The binder covered a patch of strands and neighbouring loops on its target, a bacterial lipid/polyisoprenoid-binding YceI-like domain-containing protein. All structures and outcomes here were computed, so they are plausible predictions that no measurement has checked.

Target: MRTLLNRSLISVALFLMSLPTYAAEWVLDPGMSTVVFKYNYGSDEYEGIFTNIEANFDIDPARPANCNFDVTIDIENIDVDSPEVLDYLLDYELFDVDTWPSATFSAEKCRLTGVTSFESDGTLTIRDQMNPMTFPFDLSIETCDGQVCFHLTSSVTILRLEYGVGQGYWANTAEVPNEVEVIVDVYALQQ

Starting 65-residue minibinder: SEEEELERKNEKMSAAALVSYMGFLAALVSNLLELKGGEKPTEKEMAGIKKQLREIAVAAKVLLQ

Folding the sequences together gives this model.
Amino acid sequence: MRTLLNRSLISVALFLMSLPTYAAEWVLDPGMSTVVFKYNYGSDEYEGIFTNIEANFDIDPARPANCNFDVTIDIENIDVDSPEVLDYLLDYELFDVDTWPSATFSAEKCRLTGVTSFESDGTLTIRDQMNPMTFPFDLSIETCDGQVCFHLTSSVTILRLEYGVGQGYWANTAEVPNEVEVIVDVYALQQ
Amino acid sequence: SEEEELERKNEKMSAAALVSYMGFLAALVSNLLELKGGEKPTEKEMAGIKKQLREIAVAAKVLLQ
């Protein structure tokens, strides 16, 4: 009986130590945050803004190994210059929002790459494609409207065709290159 | 008075911010020590450290008047 009780106490202690008590939880503030994608069509550069993003970030910058990123982007709410461009982006050959209304990024592992720089190893899902992605980012902690805020910045290149974004005419990389630059400049509030 | 309540709120927010910023600076120093195997920080990394030091200075200034 005493041996079984000691094993139970050890199991409870080990479970409590596995809780994310070492990570800070941050929730993205959509009013202060921007995620821009840039692409070329022909010789001209264009951009769109993802405006409906929900994200949680759990990271201890001193011990990043057990981070947790959980990001959801509602594809229908892209801000672009032209309603015609939006119609193309949302349609079957590109994002196909009627079938896959959201894109997601999730990661449970981060590492240091510099003094203020990190990488997360995660999975980016767009349409029906789930691909591993290493997401590099820089962190700072600031004051936002009298609250402590987490400021995360990054610039990454996404290969759109690996996600099925570009079928038929839009698969032609001479007209629309495979490379899409995504610029992340987001703020999150501590929970 | 309303001014006194606002000043007290600002001091509480500055103290909480200072605690958070000092914790993050400690993390940056830890990261710098981990990287010191012969490599000095880049200008970008130093700019990040300086940015954090400025945030700390602003919070401390509010607390010190």
């Amino acid at each position: 009986m005493r041996t079984l009780l000691n094993r139970s106490l050890i199991s409870v202690a080990l479970f409590l130590m596995s809780l994310p008590t070492y990570a800070a939880e941050w929730v993205l503030d959509p009013g202060m945050s921007t995620v821009v994608f840039k692409y070329n069509y022909g010789s001209d550069e264009y951009e769109g803004i993802f405006t409906n993003i929900e994200a949680n970030f759990d990271i201890d910058p001193a011990r990043p190994a057990n981070c947790n990123f959980d990001v959801t982007i509602d594809i229908e709410n892209i801000d672009v210059d032209s309603p015609e461009v939006l119609d193309y982006l949302l349609d079957y050959e590109l994002f196909d929002v009627d079938t896959w209304p959201s894109a997601t990024f999730s990661a449970e592992k981060c590492r240091l790459t510099g003094v203020t720089s990190f990488e997360s190893d995660g999975t980016l899902t767009i349409r029906d494609q789930m691909n591993p992605m290493t997401f590099p980012f820089d962190l700072s902690i600031e004051t936002c409207d009298g609250q402590v805020c987490f400021h995360l910045t990054s610039s990454v290149t996404i290969l759109r065709l690996e996600y099925g974004v570009g079928q038929g005419y839009w698969a032609n990389t001479a007209e629309v290159p495979n490379e899409v630059e995504v610029i992340v400049d987001v703020y999150a509030l501590q929970q | 008075s309303e001014e006194e309540e606002l000043e007290r709120k600002n001091e509480k927010m500055s103290a909480a911010a200072l605690v958070s910023y000092m914790g993050f600076l400690a993390a940056l120093v830890s990261n710098l020590l981990e990287l010191k195997g012969g490599e000095k920080p880049t200008e970008k990394e130093m700019a990040g450290i300086k940015k954090q030091l400025r945030e700390i200075a602003v919070a401390a200034k509010v607390l010190l008047q």

Each step edited the parent, meaning the best binder so far.

### Step 1: positions 24, 28, 32

Phe24 to Gln, Leu28 to Met and Leu32 to Ala changed helix 2. Phe24 had touched target Pro61, Leu139, Ser140 and Ile141, and both leucines met target Val115. The variant underperformed in silico. No reliable pose emerged to explain why.

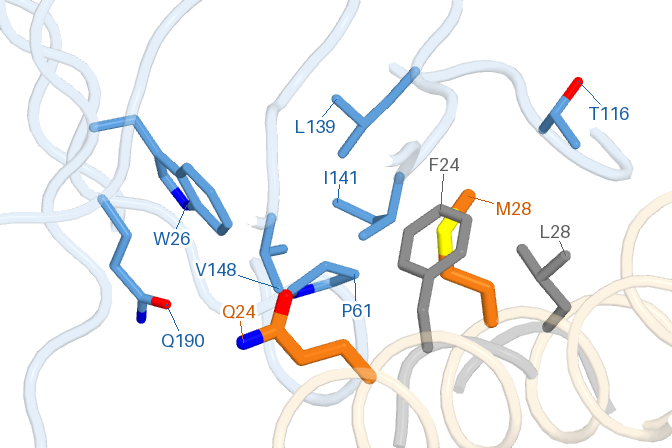
Phe24 to Gln and Leu28 to Met (old gray, new orange), with target Pro61, Thr116 and Ile141 in blue. These views use one predicted model apiece and draw its polar contacts as dashes; the text counts only contacts that most of the models share.

### Step 2: position 24

Phe24 to Gln alone replaced the ring lying against target Pro61 and Ile141. Predicted affinity decreased. The pose was again uncertain, suggesting that this parent depended on the ring's hydrophobic packing.

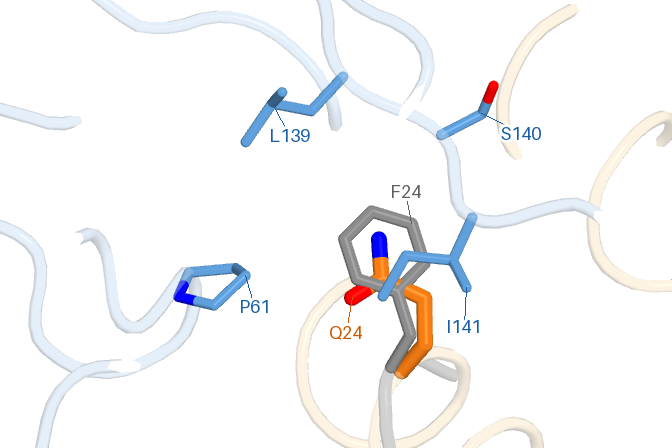
Phe24 to Gln, overlaid on the parent's pose near target Pro61 and Ile141.

### Step 3: positions 31, 55

Asn31 to Trp came with Glu55 to His. Asn31, in helix 2, had touched target Leu112 and hydrogen-bonded to the target's Val115 backbone, while Glu55, in helix 3, sat beside like-charged target Glu142. The pair was computed to be unfavorable. The binder could not be placed reliably, but tryptophan's bulk may have outweighed any relief of repulsion.

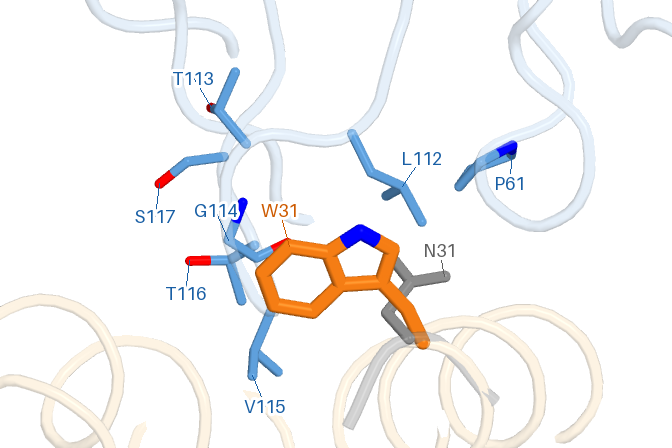
Asn31 to Trp, overlaid on the parent's pose near target Leu112 and Val115.

### Step 4: position 31

Asn31 to Thr put a branched side chain where the amide had bonded to target Val115. The modelled interaction got weaker. No dependable pose resulted; perhaps threonine gave up that bond without compensation.

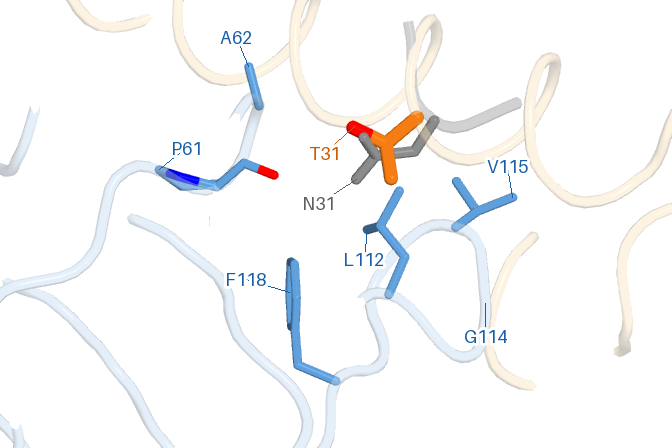
Asn31 to Thr, overlaid on the parent's pose near target Leu112 and Val115.

### Step 5: positions 28, 31, 48

Leu28 to Met and Asn31 to Ala joined Gly48 to Val in helix 3. Leu28 and Asn31 had both contacted target Val115, while Gly48 only grazed target Thr116. Predicted affinity increased greatly, and this became the parent.

The binder shifted, with Met28 reaching target Pro61 and Ile141, Ala31 meeting target Ala62, and Val48 covering target Val115. Binder Phe24 gained target Trp26, though binder Tyr21 lost its hydrogen bonds to the target backbone. Better nonpolar fit probably helped, but no single edit could take the credit.

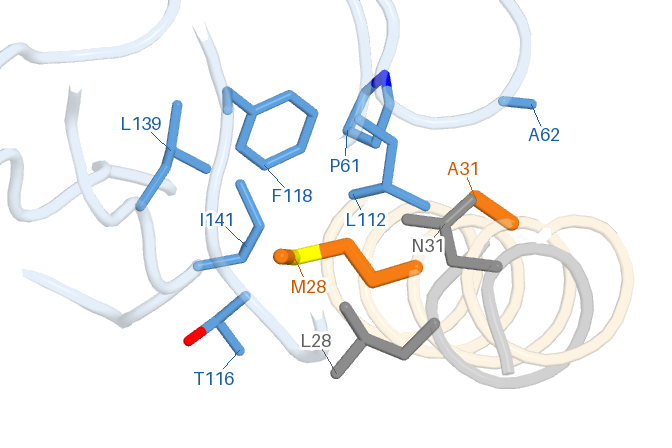
Asn31 to Ala and Leu28 to Met, with target Pro61, Ala62 and Ile141.

### Step 6: position 25

Leu25 to Lys changed a helix 2 residue that had scarcely reached target Ile141. It outperformed the parent in silico and was kept. Lysine lay against Ile141 and hydrogen-bonded to its backbone, likely because a long carbon chain ending in an amine can do both.

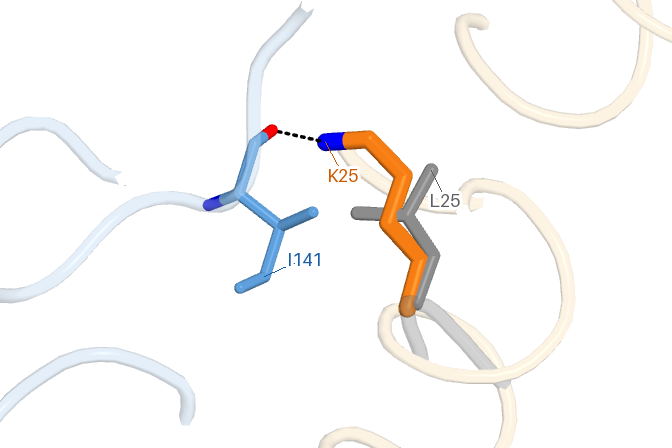
Leu25 to Lys beside target Ile141, with the old binder overlaid on the new pose.

### Step 7: positions 24, 32

Phe24 to Gln was paired with Leu32 to Phe. Phe24 had been touching target Trp26, Pro61, Ile141 and Val148, and Leu32 target Gly114 and Val115. The modelled interaction got stronger, and both edits were carried forward.

Gln24 retained target Ile141 and hydrogen-bonded to target Gln190, while Phe32 covered the same loop residues as leucine. Given step 2, glutamine's value presumably depended on the shifted pose, or Phe32 offset its cost.

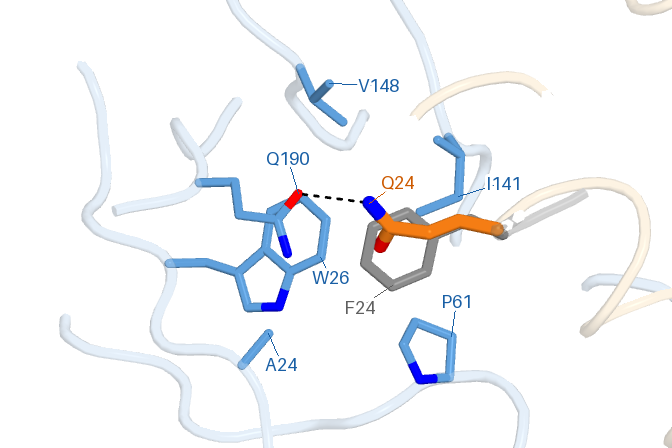
Phe24 to Gln, with target Trp26, Ile141 and Gln190.

### Step 8: positions 10, 27

Asn10 to Leu removed a helix 1 hydrogen bond to target Thr143, and Ala27 to Gly trimmed a helix 2 residue brushing target Ala62. Predicted affinity was essentially unchanged, so the parent stayed. Leu10 rested on target Thr143, possibly trading polar contact for comparable packing.

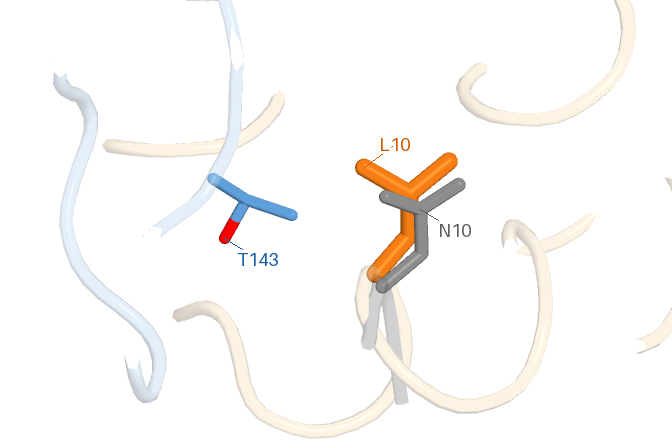
Asn10 to Leu beside target Thr143.

### Step 9: position 48

Val48 to Met lengthened a side chain resting on target Val115. The variant roughly matched the parent in silico and was not kept. Methionine also reached target Thr116, but the cost of ordering a flexible chain may have cancelled that gain.

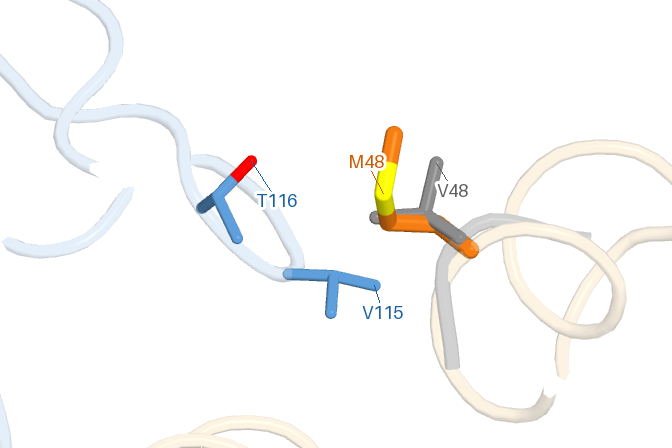
Val48 to Met, with target Val115 and Thr116.

### Step 10: positions 32, 49, 52

Phe32 to Leu accompanied Ile49 to Val and Gln52 to Met, both in helix 3. Phe32 and Ile49 had pressed against target Val115, which Gln52 only skimmed. The combination was computed to be unfavorable. Leu32 lost target Gly114, Val49 hardly reached target Val115, and Met52 stayed peripheral, so thinner packing around this loop was the likely cause.

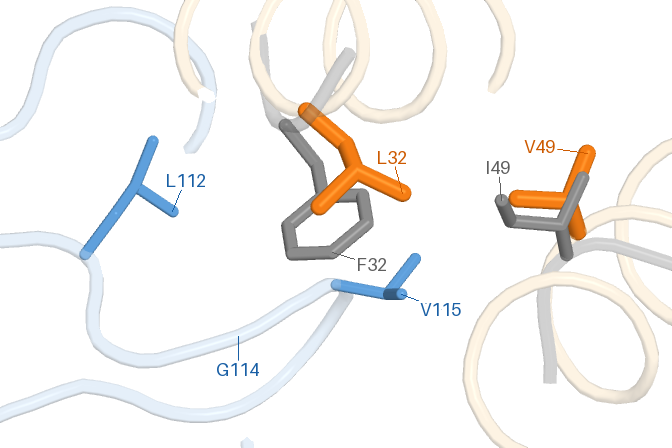
Phe32 to Leu and Ile49 to Val, with target Leu112, Gly114 and Val115.

### Step 11: positions 17, 28

Ala17 to Leu and Met28 to Arg altered helix 2. Ala17 had grazed target Gly146 and Val148, while Met28 sat among target Pro61, Thr116, Phe118 and Ile141. This variant underperformed in silico. Leu17 met target Val148, and Arg28 bonded to the backbone of target Gly114 and Val115 but lost Ile141. Putting charge into a largely nonpolar site may have cost more than those bonds returned.

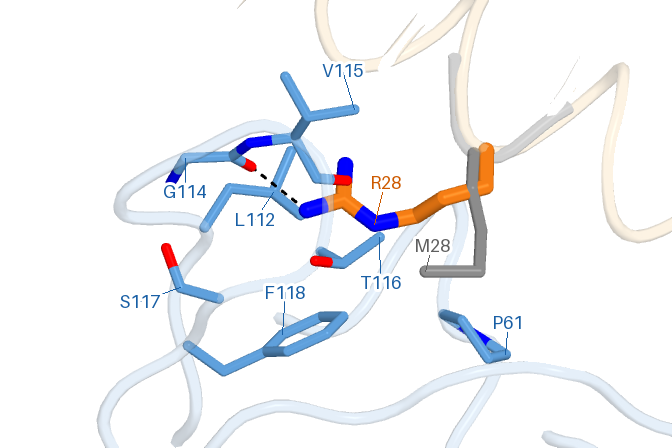
Met28 to Arg, with target Pro61, Gly114, Val115 and Phe118.

### Step 12: positions 13, 25

Met13 to Asn was combined with Lys25 to Tyr. Met13, in a binder loop, had contacted target Thr143, Gly146, Gln147 and Val148, and Lys25 had bonded to target Ile141. Predicted affinity decreased sharply. There was no trustworthy pose, and losing either methionine's packing or lysine's bond could have been responsible.

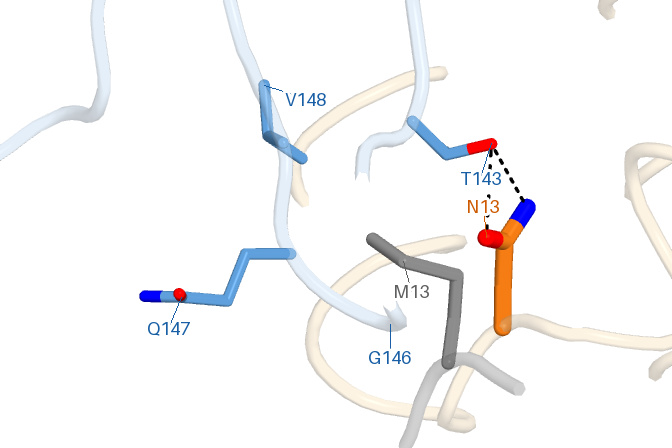
Met13 to Asn, with target Thr143, Gly146, Gln147 and Val148.

### Step 13: positions 48, 49

Val48 to Leu and Ile49 to Asp replaced neighbours that both leaned on target Val115. The modelled interaction got much weaker. The binder's placement became uncertain. A carboxylate beside that hydrophobic valine was a plausible cause, although leucine's shape could also have mattered.

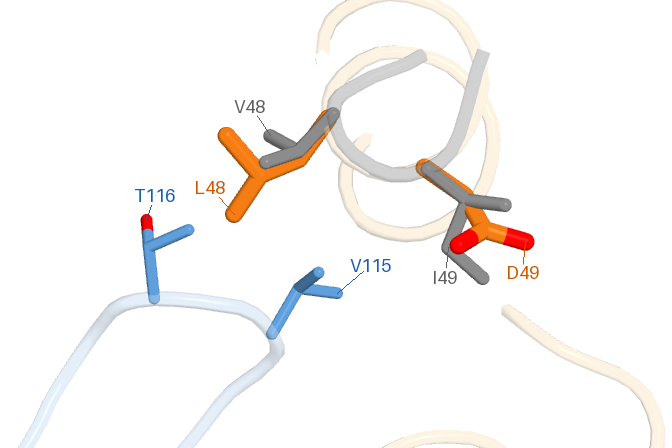
Val48 to Leu and Ile49 to Asp, overlaid on the parent's pose near target Val115 and Thr116.

### Step 14: positions 9, 20, 24

The edits were Lys9 to His in helix 1, and Ser20 to Glu and Gln24 to His in helix 2. Lys9 had lightly touched target Glu142 and Thr143, and Ser20 target Val148 and Gln190, while Gln24 bonded to that glutamine. Predicted affinity held about level, and the parent remained. Glu20 and His24 both hydrogen-bonded to target Gln190, and His24 added target Trp26. Losing binder Asn10's bond to target Thr143 may have balanced these gains.

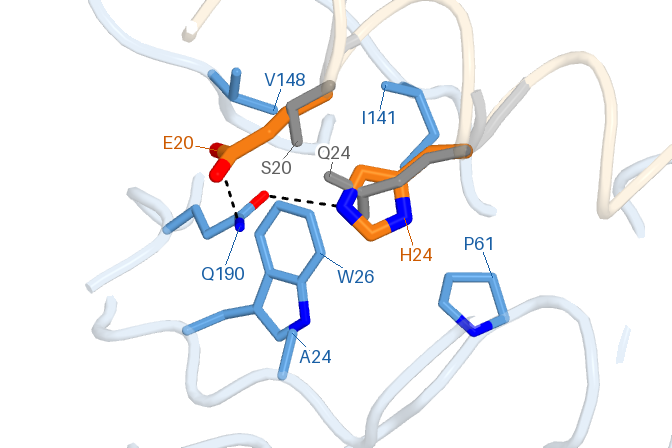
Gln24 to His and Ser20 to Glu near target Trp26 and Gln190, with the old binder overlaid on the new pose.

### Step 15: positions 9, 10, 31

Lys9 to Ile and Asn10 to Ser changed residues beside target Thr143, while Ala31 to Asp replaced the methyl against target Ala62. The set was computed to be strongly unfavorable. Ile9 made only marginal contact, Ser10 had no steady partner, and binder Lys12 lost its salt bridge to target Asp145. Asp31 lay against target Ala62 and Leu112, probably a poor setting for a charge.

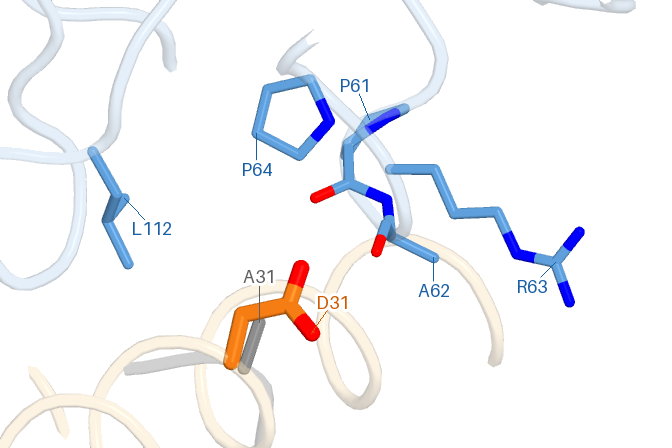
Ala31 to Asp, with target Pro61, Ala62 and Leu112.

### What the predictions favored

The best design came from step 7 and far outperformed the start in silico. It carried Phe24 to Gln, Leu25 to Lys, Leu28 to Met, Asn31 to Ala, Leu32 to Phe and Gly48 to Val.

Final sequence: SEEEELERKNEKMSAAALVSYMGQKAAMVSAFLELKGGEKPTEKEMAVIKKQLREIAVAAKVLLQ

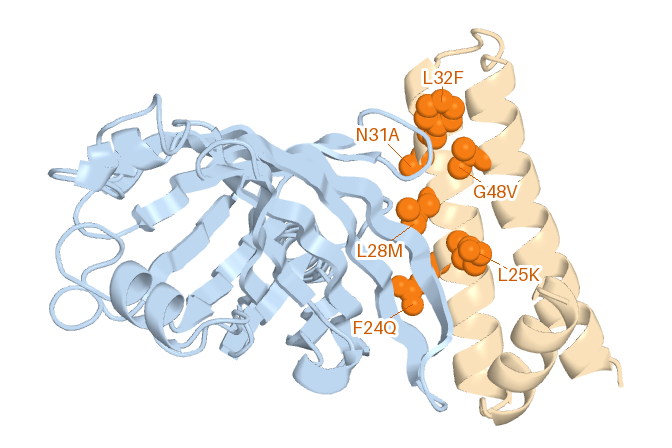
The final complex, with the target pale blue, the binder pale orange and changed side chains as orange spheres.

The predictions favored a nonpolar core: Met28 between target Pro61, Phe118 and Ile141, a small Ala31 against target Ala62, and Phe32, Val48 and Ile49 around target Val115, with methionine tolerated at 48. Binder Met13 and Tyr21 covered the area around target Thr143. Polar groups fitted where they had partners, with Lys25 at the target's Ile141 backbone, Lys12 at target Asp145 and, in the shifted pose, glutamine or histidine at 24 facing target Gln190.

They disfavored variants with charge at binder positions 28, 31 or 49, smaller side chains at 32 and 49, or Met13 and Lys25 replaced together. Those warnings came from combined edits, so each position's share remained uncertain.